# Designing a minibinder for a Nudix hydrolase domain-containing protein

The target is a Nudix hydrolase domain-containing protein, or possibly one domain of it.

Target sequence: MNPPARDLAQYIANRSHIVVKAAVRAENEQGELLLIQHAEHGHWRIPAGQMRPGEAIEDTAHRELWEETGWTTDHMTLEGLHSGPNLRHLHASGDEEYFVIAMFRAHIVQDSLVESRVNSEAGLKFFDLKSLPRLNDLSRLLLRYSEIE

Starting binder sequence: SRRRYRRRFRRLLRLFRRFIRRLLKFLGFSKREQREALRQARKRAKRIRKRHKGKGAVIALKAMMKRFVKYILYKYRRKLERRRRR

Predicted starting complex, target first:
């Protein structure tokens, strides 16, 4: 039996995309990792986001760090580039995204008193690397890659 | 009092938004880029008001202002680097 395979192939063919993202491993002077908590799931993640047309990927990293956390730094370097079938997201619509992720390392200088107060309500906190909270899958994978390096 | 610090916060935010508009204009950013920066400043100030009260909110606002200027200068540096590479 040959159901409407042509219609299905058309439907599927327009729903897979390669998406370039930047992710930021941001650490303070004490070596603590900056993480953002997802309100719905409670899982924590590193700052990350999609490259926009007209950006260089390092600009994406700076923009996502700024927009998601309110931090910026002059000390950001590219650590590596990650891709593969495990770096993907399936949308509820059936659309698939496969990621190419540029991983950046950033050094954050904190003003101790005020910046401690800014973190708590936004689900934004620096964590000791030995005591990381529950991470989403993508962050866990990316941080493993960084540790191997 | 709380009322005094609320007035101080509002005045400081108003002065800051005027400052960043002038800075961005001086550095040659477009009007669209200026409007986006002002929107971001207001958004970040709103978060601070939710999380902090009184003197603490004013202190947090000042810290945010400092980082915001630093981010604007990053964007300007990147603008210059792109011109050199043409």
């Amino acid at each position: 039996m040959n159901p409407p395979a042509r219609d299905l192939a058309q439907y599927i063919a327009n729903r897979s995309h390669i998406v370039v993202k930047a992710a930021v491993r941001a650490e303070n002077e004490q070596g603590e990792l900056l993480l953002i908590q997802h309100a719905e799931h409670g899982h924590w993640r590193i700052p990350a986001g999609q490259m926009r047309p007209g950006e260089a990927i390092e600009d994406t990293a700076h923009r996502e760090l700024w927009e998601e956390t309110g931090w910026t730094t002059d000390h950001m370097t590219l650590e590596g580039l990650h891709s593969g079938p495990n770096l993907r997201h399936l949308h509820a619509s059936g659309d698939e995204e496969y990621f190419v992720i540029a991983m950046f390392r950033a050094h954050i200088v904190q003003d101790s008193l005020v910046e401690s107060r800014v973190n708590s309500e936004a689900g934004l906190k620096f964590f000791d690397l030995k005591s990381l909270p529950r991470l989403n899958d993508l962050s866990r994978l990316l941080l493993r890659y960084s540790e191997i390096e | 009092s709380r009322r005094r610090y609320r007035r101080r916060f509002r005045r400081l935010l108003r002065l800051f938004r005027r400052f960043i508009r002038r800075l961005l204009k001086f550095l040659g950013f477009s009007k669209r880029e200026q409007r986006e920066a002002l929107r971001q400043a207001r958004k970040r100030a709103k978060r601070i008001r939710k999380r902090h009260k009184g003197k603490g909110a004013v202190i947090a606002l000042k810290a945010m202002m400092k980082r915001f200027v630093k981010y604007i200068l990053y964007k300007y540096r990147r603008k210059l680097e792109r011109r050199r590479r043409r």

Every structure and binding effect described here is predicted by computation, not measured.

## 1. R67F+F68I

In the binder's third helix, Arg67 hydrogen-bonds to the target's Gly70 backbone, rests against Trp71 and forms a salt bridge with Glu115, while Phe68 lies against target Trp66. What does R67F+F68I do?

The pair is predicted to diminish binding sharply, leaving no reliable bound structure. Losing arginine's polar contacts and the ring at 68 could both contribute. The starting design remains the current lead.

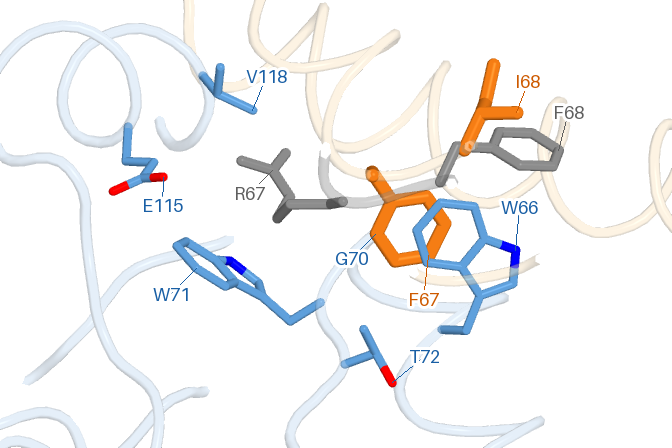
R67F+F68I overlaid on the earlier pose near target Trp66, Gly70, Trp71 and Glu115, with old side chains gray, new ones orange and target residues blue. Throughout, dashed lines are the polar contacts of just the one model drawn; the text goes by what most predictions agree on, which may be fewer bonds.

## 2. F68M+R78P

Binder Phe68 touches target Trp66, and Arg78, farther along the helix, forms salt bridges with target Glu58 and Asp59. How does F68M+R78P fare?

Predicted binding falls steeply, and the binder's placement becomes uncertain. Proline removes a charge and tends to disrupt helices, a plausible cause, although methionine's share cannot be separated.

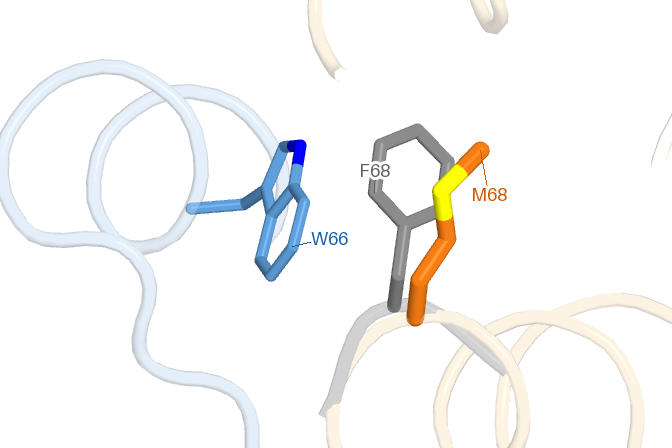
F68M overlaid on the earlier pose beside target Trp66.

## 3. R44S+R51Y

In the binder's second helix, Arg44 leans on target Trp66 and hydrogen-bonds to the backbone of Trp66 and Glu67. Arg51 grazes target Glu121 and Ala122. What follows from R44S+R51Y?

Binding is predicted to stay about the same, so neither mutation is kept. Ser44 only brushes Trp66, while Tyr51 settles against Ala122 and binder Arg67 gains contact with Trp66. These gains may offset the lost hydrogen bonds.

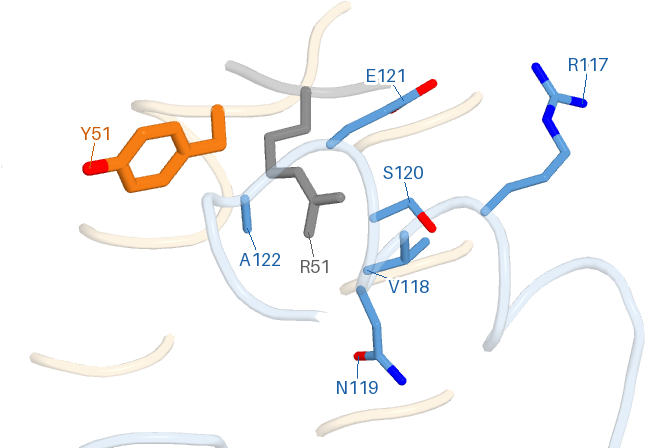
R51Y near target Asn119, Glu121 and Ala122.

## 4. R67A

Binder Arg67 engages the target's Gly70, Trp71 and Glu115. What happens when R67A shortens it to a methyl group?

The mutation is predicted to diminish binding. Ala67 touches target Trp66, and binder His52 gains a hydrogen bond to target Glu121, but these apparently cannot replace arginine's contacts.

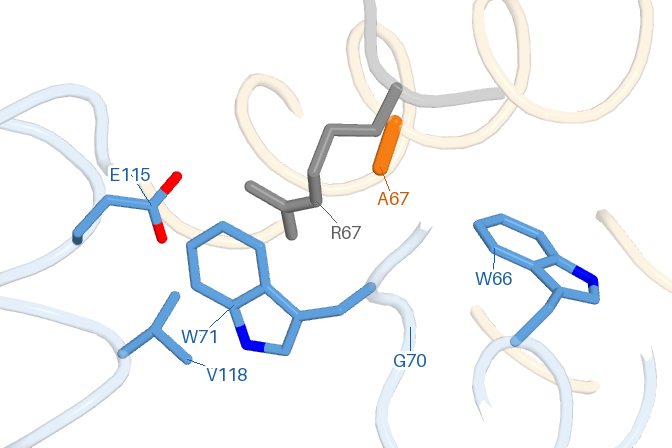
R67A among target Trp66, Gly70, Trp71 and Glu115.

## 5. Y71D

Tyr71, in the binder's third helix, nestles among target His62, Arg63, Trp66 and Thr72. What is the effect of Y71D?

A large loss of binding is predicted, with no dependable complex. Aspartate might seem a partner for Arg63, but it probably leaves the ring's space unfilled and brings charge where water is partly excluded.

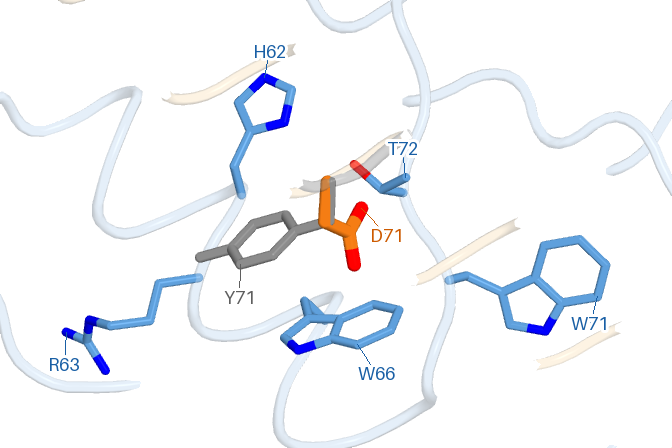
Y71D overlaid on the earlier pose near target His62, Arg63, Trp66 and Thr72.

## 6. G56D

Binder Gly56, early in the third helix, has no lasting contact with the target. What comes of adding an acidic side chain through G56D?

This step is predicted to boost binding, and the variant becomes the current lead. Asp56 forms a salt bridge with Arg117 in a target loop, likely adding an anchor without sacrificing one.

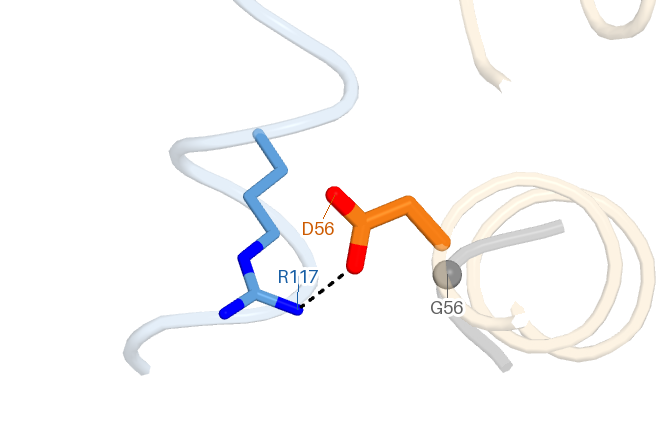
G56D beside target Arg117.

## 7. A63G+R82Y

In the binder's third helix, Ala63 lightly touches target Glu115, and Arg82 forms a salt bridge with target Asp59. Where does A63G+R82Y leave binding?

Together they are predicted to boost it, and both join the current lead. Gly63 still grazes Glu115, Tyr82 hydrogen-bonds to Asp59, and binder Ile59 gains contact with target Val118. A closer fit may be responsible, but neither mutation can be credited alone.

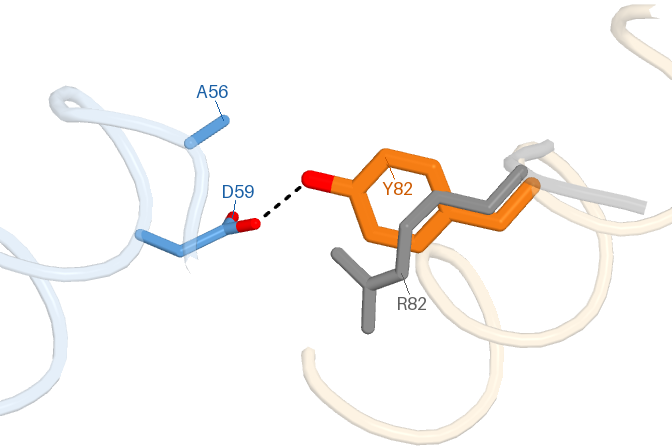
R82Y near target Ala56 and Asp59.

## 8. A37Q

Ala37, in the binder's second helix, makes no consistent target contact. How does binding respond to A37Q?

The prediction is essentially unchanged, and alanine stays. Gln37 finds no partner either, which probably explains the tie. Elsewhere, binder Arg44 gains contact with target Glu67, while binder Gln40 loses its hydrogen bond to Trp66 and Ile59 leaves Val118.

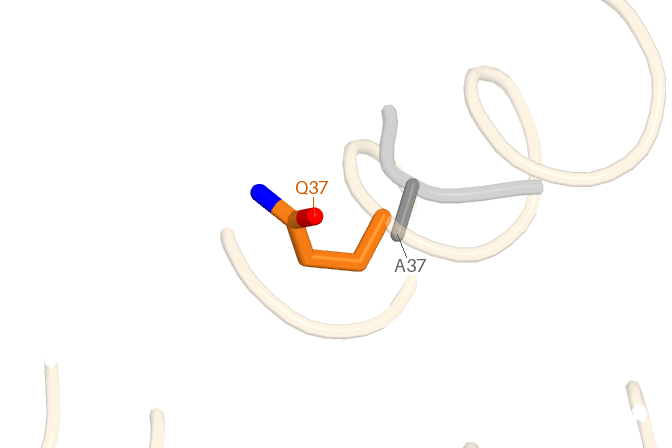
A37Q, with no target residue close enough to be drawn.

## 9. R67K

Binder Arg67 combines a hydrogen bond to the target's Gly70 backbone with contacts to Trp71 and Glu115. What does R67K, which preserves the charge, do?

Lysine is predicted to diminish binding. It retains the Glu115 salt bridge and touches Gly70 and Trp71, but the backbone hydrogen bond disappears. Charge alone seems insufficient: arginine's broad guanidinium group can serve several partners at once.

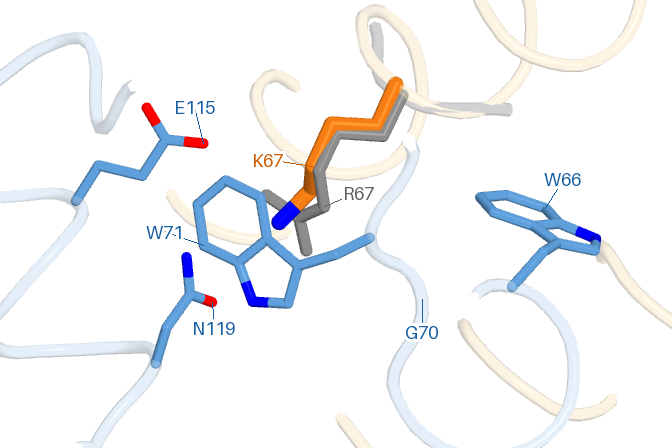
R67K near target Gly70, Trp71 and Glu115.

## 10. Y71K

The ring of binder Tyr71 sits against target His62, Arg63, Trp66 and Thr72. How does the long, flexible side chain introduced by Y71K compare?

Modelled binding drops drastically, and no trustworthy arrangement emerges. With both an acid and a base faring poorly, the missing aromatic surface is a likely common cause.

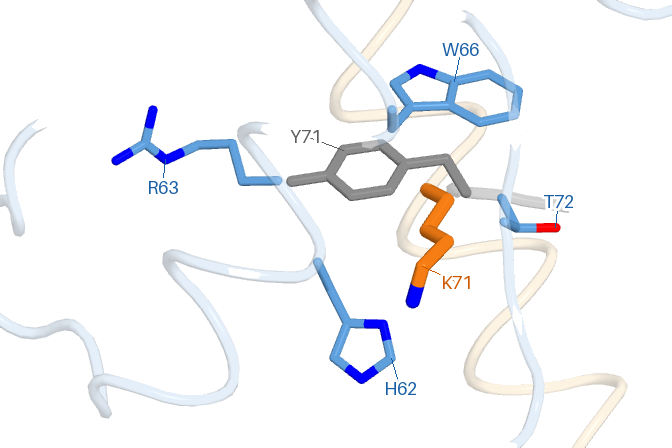
Y71K near target His62, Arg63, Trp66 and Thr72.

## 11. R49A

Arg49, in the binder's second helix, has no regular partner on the target. What happens with R49A?

No appreciable change in binding is predicted, and the current lead stands. Ala49 also stays clear of the target, though binder Arg78 adds contact with target Asp59. This particular charge appears to contribute little.

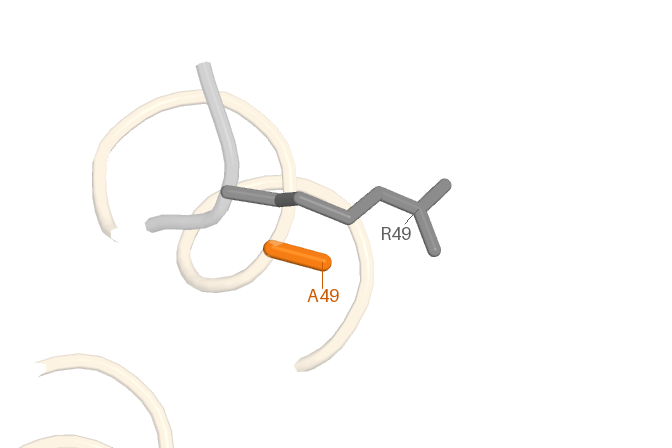
R49A, with no target residue within drawing distance.

## 12. Y74T

Binder Tyr74, in the third helix, hydrogen-bonds to target Asp59 and rests on His62. What results from Y74T, which also offers a hydroxyl?

It is predicted to diminish binding. Thr74 only skims target His62, Thr73 and Asp74, and binder Arg77 loses its salt bridge to Asp74, although the second helix gains polar contacts. Threonine is probably too short to reach Asp59 or cover His62.

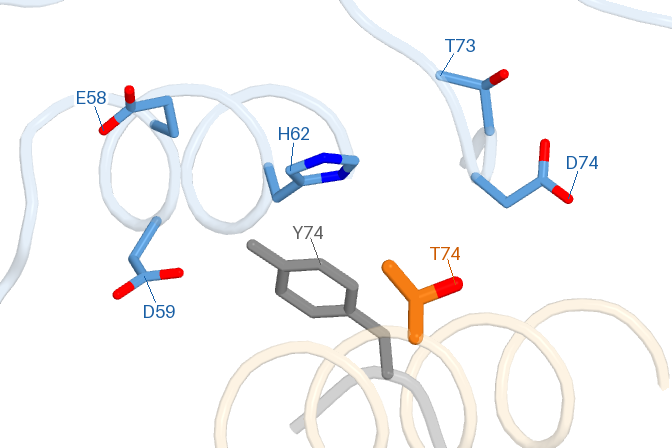
Y74T near target Asp59, His62, Thr73 and Asp74.

## 13. I59M+Y71T

Binder Ile59 touches target Val114 and Val118, while Tyr71 occupies the site by His62 and Trp66. What does I59M+Y71T bring?

The combination is predicted to diminish binding severely, with no credible docking position. The earlier substitutions at 71 suggest that losing the ring could suffice, so little can be concluded about Met59.

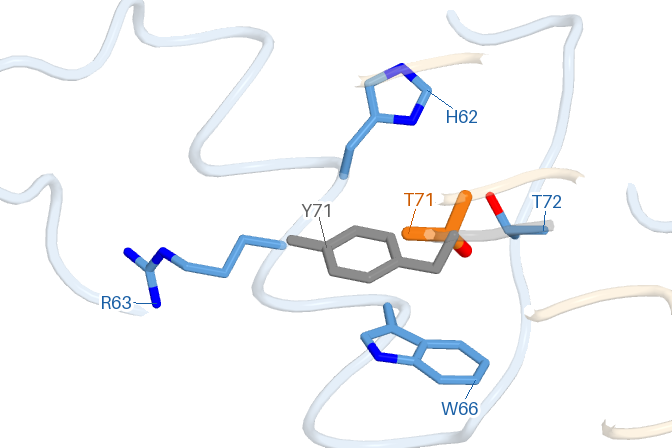
Y71T near target His62, Arg63, Trp66 and Thr72.

## 14. R67H+F68Y

Binder Arg67 links target Gly70, Trp71 and Glu115, and Phe68 meets Trp66. How does the design fare with R67H+F68Y?

Predicted binding weakens. Tyr68 still meets Trp66, while His67 touches both tryptophans and hydrogen-bonds with target Thr72. The Gly70 hydrogen bond and Glu115 salt bridge are gone, a likely cost, though the tyrosine's effect is not isolated.

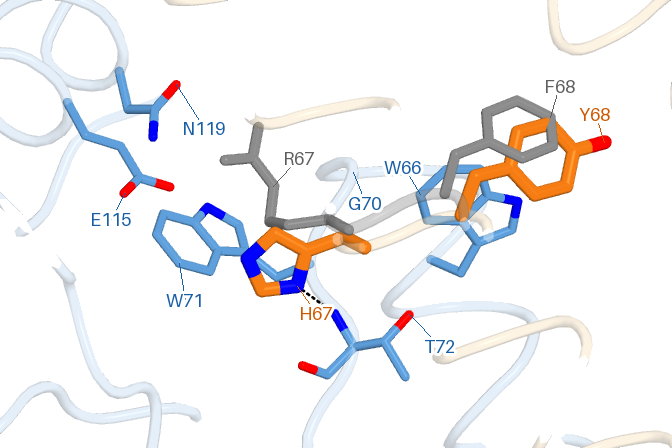
R67H+F68Y near target Trp66, Trp71, Thr72 and Glu115.

## 15. R44S

In the current lead, binder Arg44 hydrogen-bonds to the backbone of target Trp66 and Glu67 and lies against Gly70. What does R44S do by itself?

Alone, it is predicted to diminish binding. Ser44 scarcely reaches Trp66, and binder Gln40 loses its hydrogen bond to that residue. Serine seems too small here. Tyr51 may have compensated in step 3, but the surrounding design also differed.

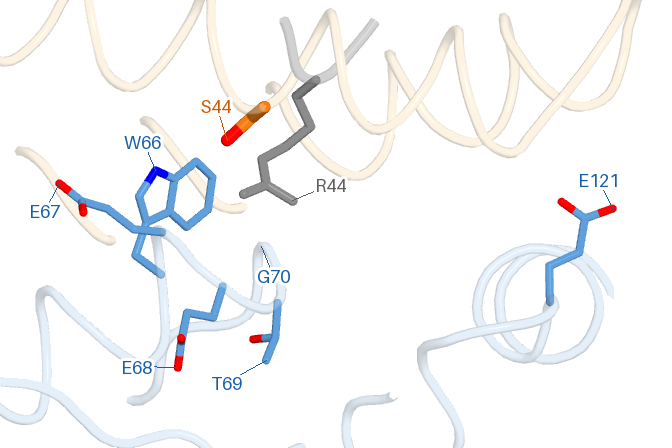
R44S near target Trp66, Glu67 and Gly70.

## 16. R44H

Binder Arg44 reaches the end of a target helix, contacting the Trp66 and Glu67 backbone and neighbouring Gly70. What is the outcome of R44H?

Histidine is predicted to boost binding, giving a new current lead. His44 keeps the hydrogen bond to Trp66's backbone and fits against Trp66, Glu67 and Gly70. Binder Lys50 and Arg51 gain contacts with target Asn119 and Leu124, respectively, while Gln40's hydrogen bond and some Val118 contacts are lost. A compact ring that both donates a hydrogen bond and covers surface may suit this spot.

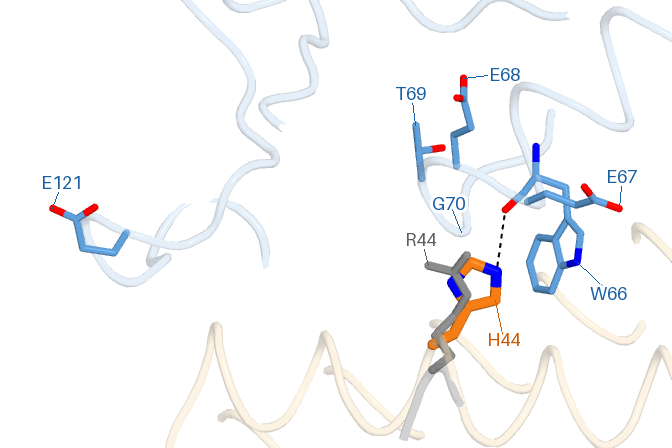
R44H near target Trp66, Glu67 and Gly70.

## 17. Q40M

Gln40, in the binder's second helix, now rests against target Glu67. What does the less polar Q40M change?

Binding is expected to hold roughly level, so glutamine stays. Met40 touches both Trp66 and Glu67, but binder His52 loses its hydrogen bond to the target's Arg117 backbone. The gain and loss may cancel.

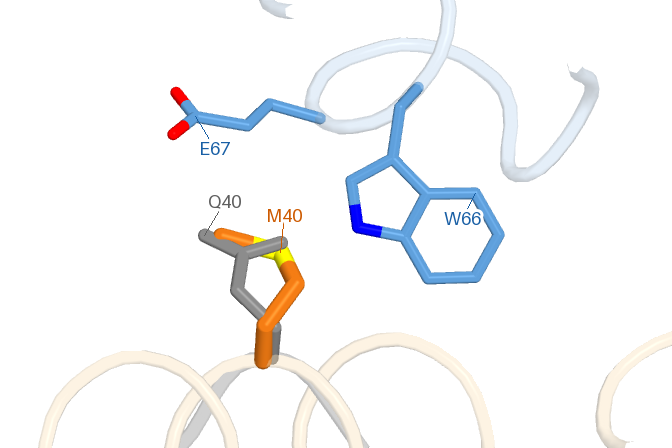
Q40M beside target Trp66 and Glu67.

## What this target wants from a binder

The best design comes from step 16 and carries R44H+G56D+A63G+R82Y. It is predicted to bind far more strongly than the starting design, with a confidently modelled interface.

Final binder sequence: SRRRYRRRFRRLLRLFRRFIRRLLKFLGFSKREQREALRQARKHAKRIRKRHKGKDAVIALKGMMKRFVKYILYKYRRKLEYRRRR

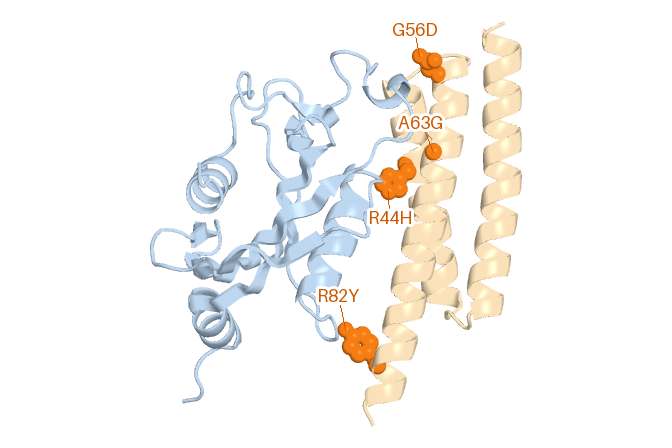
The final complex, with the target pale blue, the binder pale orange and side chains that differ from the start as orange spheres.

The predictions favor aromatic binder residues along the target helix bearing His62 and Trp66. Tyr71 appears especially important, and Tyr74 supplies both a ring and a hydroxyl that reaches Asp59. At binder position 67 they favor arginine, which joins target Gly70, Trp71 and Glu115. At 44 they favor histidine, a ring that hydrogen-bonds to the target backbone, and at 56 an aspartate facing target Arg117.

Other contacts are less well tested. Binder Phe68 lies against target Trp66, Ile59 against Val114, and Arg78 pairs with Glu58 and Asp59, but none was changed alone. Gly63 and Tyr82 are supported only as a pair.

The predictions argue against charged or small residues at binder position 71, threonine at 74, serine alone at 44, and even a charge-preserving replacement of Arg67. Proline at 78 is also suspect. The mutations tried at 37, 40 and 49 make little predicted difference.